# Mutating a nanobody against chloramphenicol phosphotransferase

The target is chloramphenicol phosphotransferase from Rhizobium leguminosarum, possibly a single domain of it.

Target sequence: MGVRIVLIGFPGVGKLTIAKELSAMVSAKIVDNHWVNNPILRLLDEDGTAPLPKGIWEFTGPVRQTVLDAITAYAPSANFIFTHAGLEGDERSLRTFQQIAGAAEGCDAVLVPVRLL

The site is mostly helical, covering target residues from Gly61 to Ala73 and from Arg95 to Gly106, along with Asp108 in a loop. The binder is a 124-residue nanobody, numbered sequentially rather than by an antibody scheme.

Starting design: QVQLQESGGGLVQAGGSLKLSCTASGLTSSIRMMGWFRQIARKKREFVASIFVITGKTNYLDSVKGRFIISRDDAKNTLYLQMNSLKPEDTAVYYCAAARYYLNPYNPDDYDYWGQGTQVTVSS

Predicted starting complex, target first:
Amino acid sequence: MGVRIVLIGFPGVGKLTIAKELSAMVSAKIVDNHWVNNPILRLLDEDGTAPLPKGIWEFTGPVRQTVLDAITAYAPSANFIFTHAGLEGDERSLRTFQQIAGAAEGCDAVLVPVRLL
Amino acid sequence: QVQLQESGGGLVQAGGSLKLSCTASGLTSSIRMMGWFRQIARKKREFVASIFVITGKTNYLDSVKGRFIISRDDAKNTLYLQMNSLKPEDTAVYYCAAARYYLNPYNPDDYDYWGQGTQVTVSS
């Protein structure tokens, strides 16, 4: 039975730094949200400063799905740490969390959301 | 694009059994969750059972646990629902559903594709 830790917080709160420390403690691999988003977003924006078309986010979900498929198929019982922006009231942010949670349920993994302040 | 077609419904006496089938066609390799829902008249669709395609993990409505068995044949792209010990309250139109994404398997709004439904009628 694996653990799926979801570190939730605004950009710059130190999510990746904390993820690296937790990774060593719980023998977990990190799935950084930038790994999922950047293959799509960097097609239009090199450094994250440009406005993006609303529709571009339709393409990041399938990339996340592919990463979750690989975990589900080959490492369902391993431990993973996900980083997530977690903007309250944002439908995209909620859908991202729900996608991670649904994949965890499909693996019988324990979901552990952790909000960083 | 995925098309779903149910079969196997019908009239059965209480205590009897039926096996529903749902054949998927089209871009079936994209499917990650499948489920059965049922609907009585003008009420909302009720979750019955689900299966996660990659792991085979199943979930059931509490009232059907132990009586209904969801299963899937990967080679035939066919989802099944074996319904045993049927009761009059199981009378409904049964729908097959499929989803591309991991979301809430209990929520019909999270399924992308739906069949046309098959009527199951359980008489006293």

All structures and binding changes here come from a computational model that evaluates predicted interfaces; nothing is measured. Each candidate is made from, and compared with, the incumbent, the best design so far.

## Candidate 1: R32M

R32M is predicted to diminish binding sharply. The binder's Arg32, in CDR1, forms a salt bridge with target Asp69. Methionine is long but uncharged, and the model cannot place this candidate reliably, suggesting that the charge pair matters. The starting design stays.

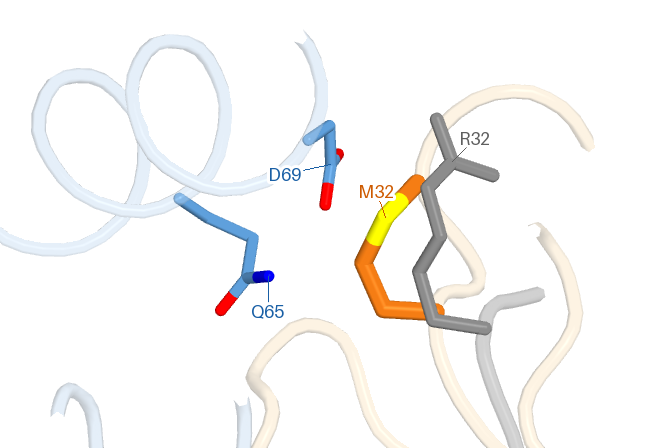
R32M near target Gln65 and Asp69, with the old side chain gray, the new one orange and target residues blue. These views use one predicted model apiece and draw its polar contacts as dashes; the text counts only contacts that most of the models share.

## Candidate 2: T55S/Y101W

With T55S/Y101W, predicted binding is stronger. In CDR2, Ser55 keeps threonine's hydrogen bond to the backbone of target Gly106. In CDR3, Tyr101 touched only target Gln65, whereas the larger Trp101 also reaches Gly61 and Pro62. The binder's Leu103 loses contact with target Gln99. Wider ring coverage may help, but neither mutation is tested alone. Both enter the incumbent.

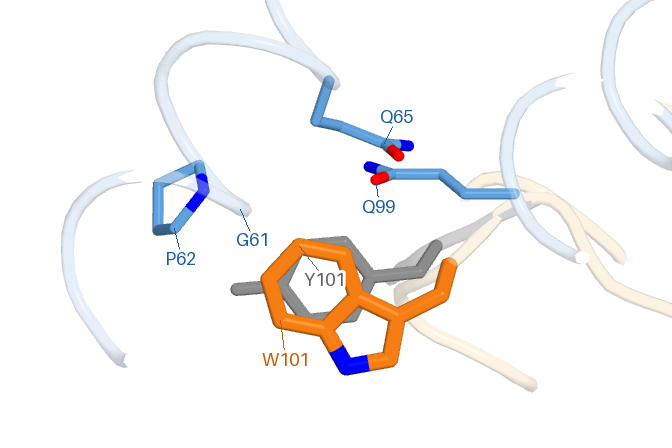
Y101W with target Gly61, Pro62, Gln65 and Gln99.

## Candidate 3: S55W/Y102H

S55W/Y102H comes out far behind in the prediction, with no dependable binding geometry. The incumbent's Ser55 bonds to target Gly106, while its Tyr102, in CDR3, lies against target Gln65, Leu68, Asp69, Gly102 and Ala103 and hydrogen-bonds to Asp69. Either added bulk at 55 or the shorter ring at 102 could be responsible. The pair is dropped.

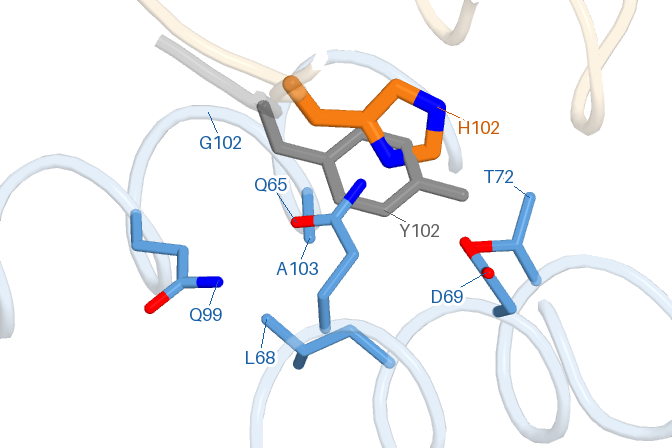
Y102H laid onto the earlier design's pose, with target Gln65, Leu68, Asp69, Gly102 and Ala103.

## Candidate 4: Y102L

Predicted binding is much weaker with Y102L, and the nanobody's placement becomes uncertain. Leucine is hydrophobic but lacks tyrosine's reach and its hydroxyl for target Asp69, so hydrophobicity alone seems insufficient. Tyr102 stays.

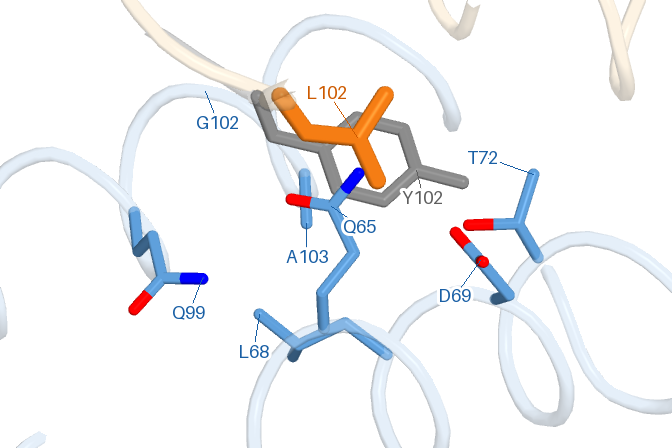
Y102L among target Gln65, Leu68, Asp69, Gly102 and Ala103.

## Candidate 5: Y102T

Y102T comes out behind in the prediction. Thr102 still touches target Gln65, Gly102 and Ala103, and hydrogen-bonds to Gln65 and the backbones of Gln99 and Ala103, but no longer reaches Leu68 or Asp69. Elsewhere in the binder, Arg32 gains contact with Gln65 and Leu103 with Gln99, while Arg100 loses a backbone hydrogen bond to Gln65. The new contacts apparently cannot replace tyrosine's span, and the incumbent holds.

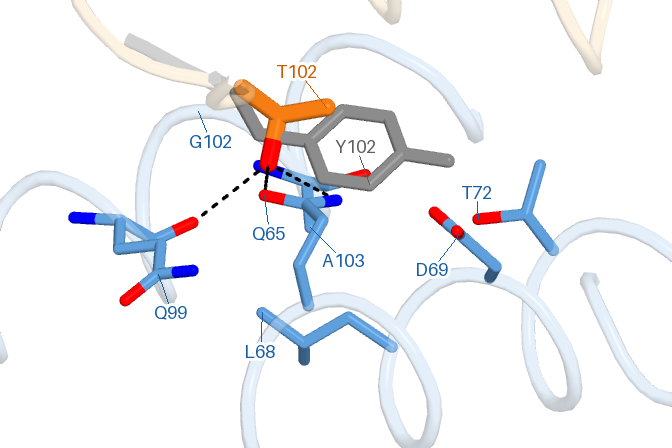
Y102T with target Gln65, Leu68, Asp69, Gln99, Gly102 and Ala103.

## Candidate 6: F52K

F52K is predicted to diminish binding greatly, leaving no trustworthy complex. The binder's Phe52, in CDR2, rests against target Glu105 and Gly106. Glycine leaves the helix backbone exposed, which probably suits a flat ring better than a flexible, charged chain, even with a glutamate nearby. Phe52 is retained.

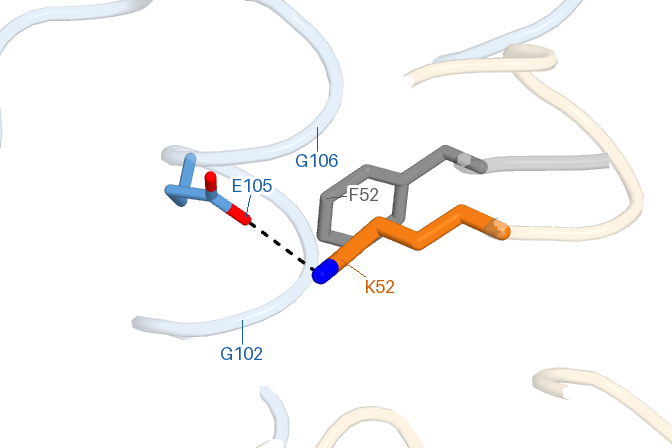
F52K beside target Gly102, Glu105 and Gly106.

## Candidate 7: Y102H

On its own, Y102H makes predicted binding far weaker, again without a credible arrangement. Histidine is aromatic and polar but probably too short to reproduce tyrosine's contacts with target Leu68 and Asp69. This mutation suffices to explain candidate 3, leaving the effect of S55W unknown. The incumbent is unchanged.

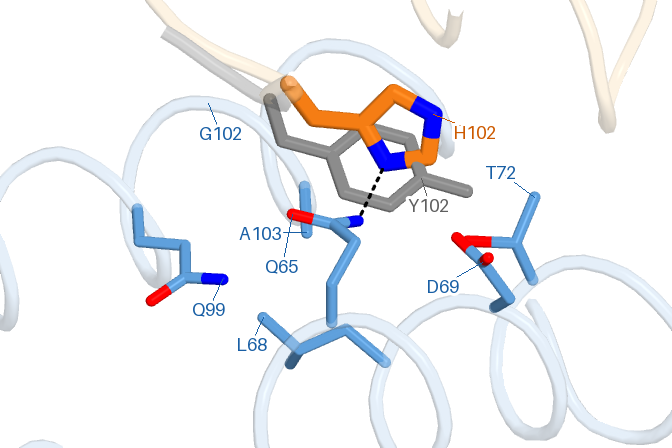
Y102H surrounded by target Gln65, Leu68, Asp69, Gly102 and Ala103.

## Candidate 8: I54K/K57N

I54K/K57N falls far behind in the prediction, and the model cannot settle how it docks. In the incumbent's CDR2, Ile54 sits against target Asp69, Thr72 and Ala73. Lys57 forms salt bridges with target Glu105 and Asp108 and hydrogen-bonds to the Glu105 backbone. The pair puts charge into a nonpolar contact and removes it from an acidic patch; either could be costly. Neither is kept.

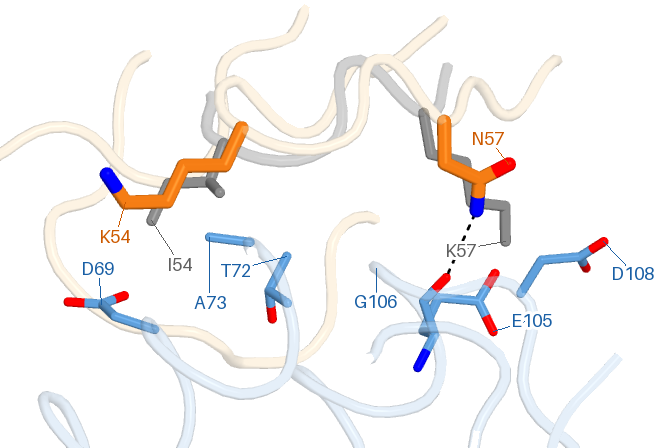
I54K/K57N with target Asp69, Thr72, Ala73, Glu105, Gly106 and Asp108.

## Candidate 9: L103Y

L103Y is predicted to boost binding. In CDR3, Leu103 touched only target Gln98, whereas Tyr103 extends across Arg95, Gln98 and Gln99. A broad ring with a polar tip plausibly suits these long side chains, which have nonpolar stems and polar ends. This candidate becomes the incumbent.

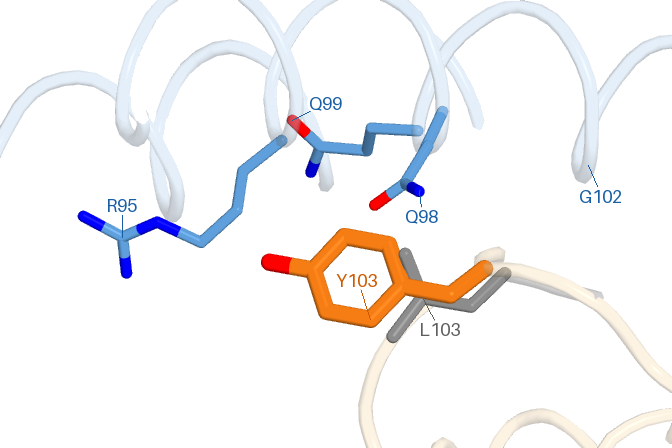
L103Y beside target Arg95, Gln98 and Gln99.

## Candidate 10: Y106L

Y106L leaves predicted binding essentially unchanged. The binder's Tyr106, in CDR3, touched and hydrogen-bonded to target Glu105, while Leu106 makes no lasting target contact. The binder's Asn59 picks up a hydrogen bond to Glu105, which may compensate. The incumbent keeps Tyr106.

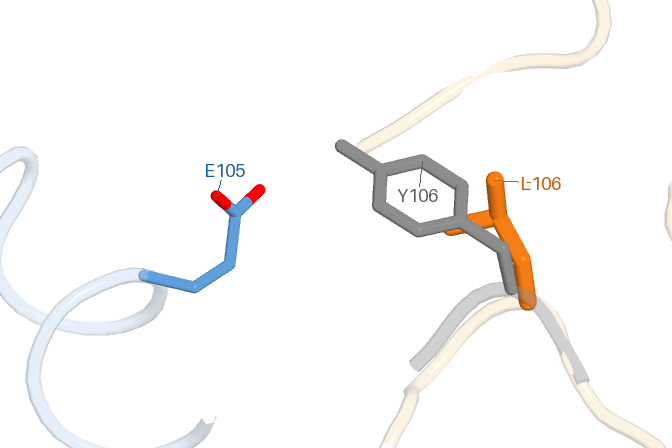
Y106L near target Glu105.

## Candidate 11: I54Y

With I54Y, predicted binding is much weaker. Tyr54 touches the same target residues as isoleucine, Asp69, Thr72 and Ala73, so the contacts do not explain the loss. The larger ring may simply fit poorly. Ile54 stays.

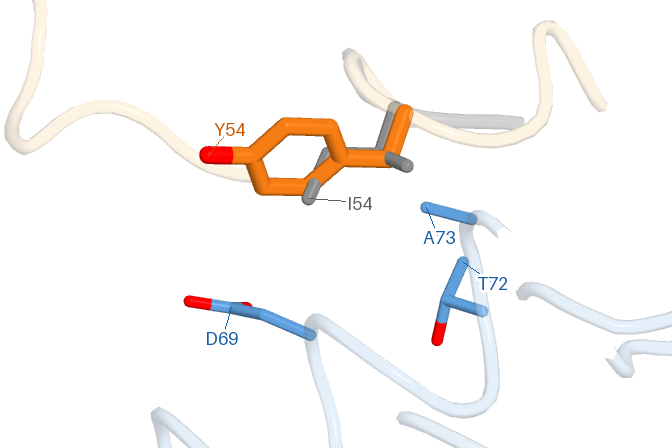
I54Y against target Asp69, Thr72 and Ala73.

## Candidate 12: F52M

F52M comes out far behind in the prediction. Met52 keeps contact with target Gly106 but loses Glu105. Since an uncharged replacement also fares badly, the shape of the ring seems to matter beyond its hydrophobicity. The mutation is discarded.

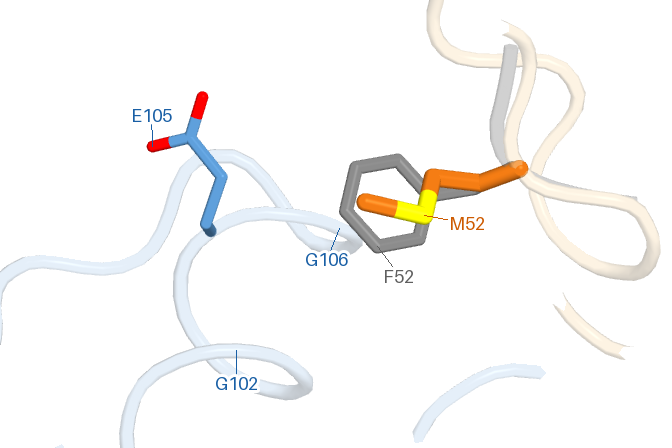
F52M near target Gly102, Glu105 and Gly106.

## Candidate 13: W101F

W101F comes out about level in the prediction. Phe101 still touches target Pro62 and Gln65 but not Gly61, and the backbone hydrogen bond to Gln65 shifts from binder Arg100 to Tyr102. Reaching Gly61 therefore appears dispensable. Trp101 remains in the incumbent.

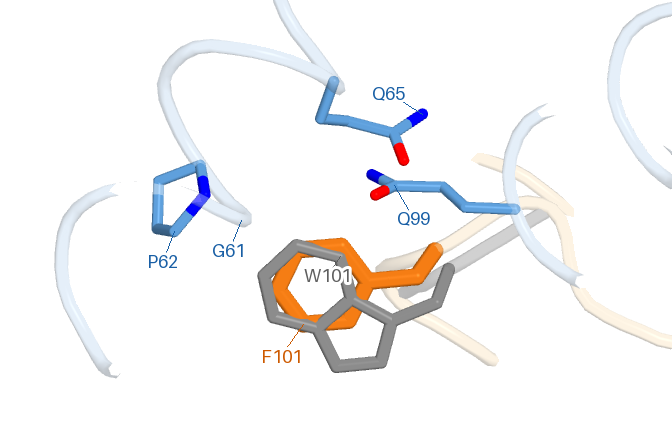
W101F with target Gly61, Pro62 and Gln65.

## Candidate 14: P105Y

Predicted binding is stronger with P105Y. The binder's Pro105, in CDR3, only grazed target Glu105, whereas Tyr105 lies against it. Neighboring Tyr106 loses its hydrogen bond to that glutamate, but the fuller contact seems to outweigh this. The candidate takes over as incumbent.

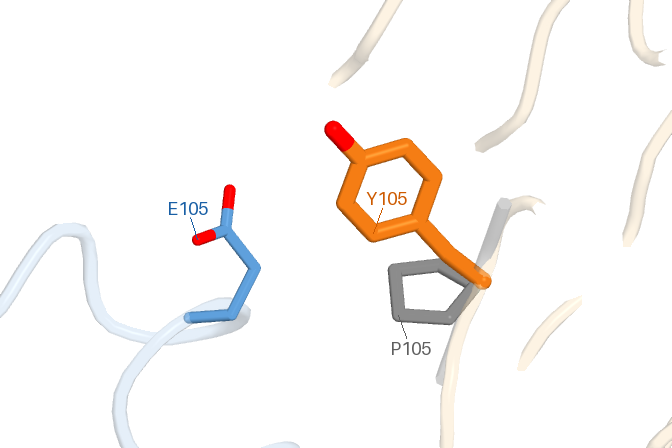
P105Y beside target Glu105.

## Candidate 15: F52T

F52T is predicted to diminish binding. Like methionine, the small Thr52 touches target Gly106 but loses Glu105, again suggesting that the ring's coverage matters. The contacts do not explain why this loss is milder, although the incumbent now differs too. Phe52 stays.

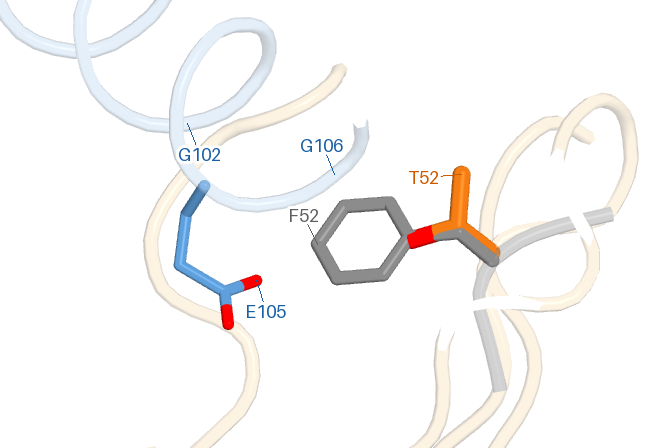
F52T with target Gly102, Glu105 and Gly106.

## Candidate 16: K57I

K57I comes out behind in the prediction. Ile57 touches target Cys107 and Asp108, but gives up lysine's salt bridges to Glu105 and Asp108, its hydrogen bond to the Glu105 backbone and its Gly106 contact. Nonpolar contact appears a poor substitute for positive charge here. Lys57 is retained.

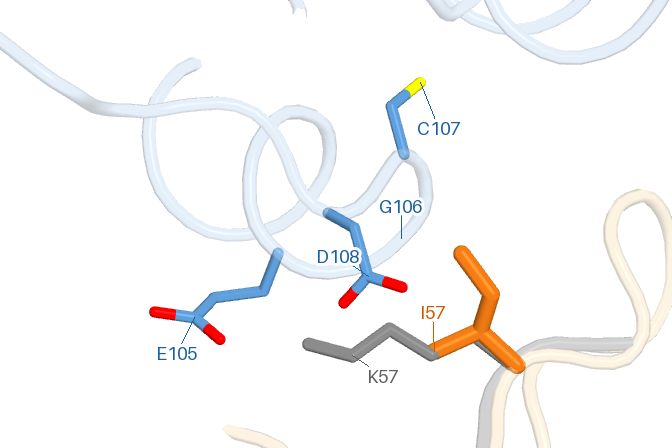
K57I near target Glu105, Gly106, Cys107 and Asp108.

## The final design

The best design is candidate 14, carrying T55S/Y101W/L103Y/P105Y. Its predicted binding is far stronger than the starting design's, and its interface is modelled with confidence.

Final sequence: QVQLQESGGGLVQAGGSLKLSCTASGLTSSIRMMGWFRQIARKKREFVASIFVISGKTNYLDSVKGRFIISRDDAKNTLYLQMNSLKPEDTAVYYCAAARWYYNYYNPDDYDYWGQGTQVTVSS

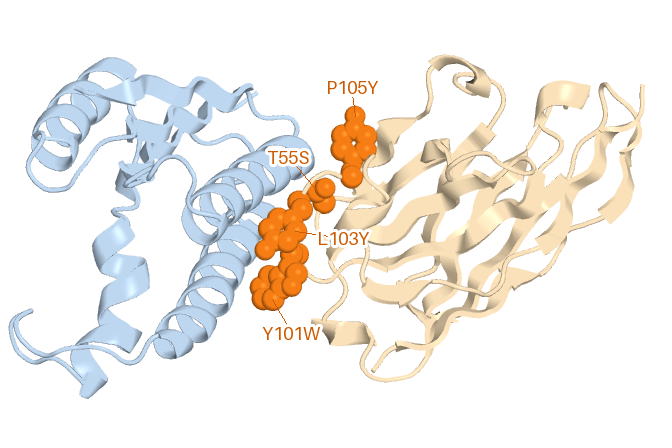
The whole final complex, with the target pale blue, the binder pale orange and side chains that differ from the start as orange spheres.

## What this target wants from a binder

The predictions favor aromatic side chains spread over the target's helices. Binder Tyr102 is central, spanning target Gln65, Leu68, Gly102 and Ala103 while hydrogen-bonding to Asp69, and binder Phe52 covers target Glu105 and Gly106. Tyrosine is also favored at binder 103, along target Arg95, Gln98 and Gln99, and at binder 105, against target Glu105. Tryptophan and phenylalanine serve about equally at binder 101.

Around these rings, the predictions favor positive charge facing the target's acids: binder Arg32 for Asp69, and binder Lys57 for Glu105 and Asp108. Binder Asp110 also pairs with target Arg95, though it is never varied. Compact isoleucine suits binder 54, serine or threonine at 55 can bond to the target's Gly106 backbone, and binder 106 tolerated leucine when tested.

The predictions argue against shrinking binder Tyr102, removing the ring at 52, neutralizing 32 or 57, and putting a bulky ring at 54.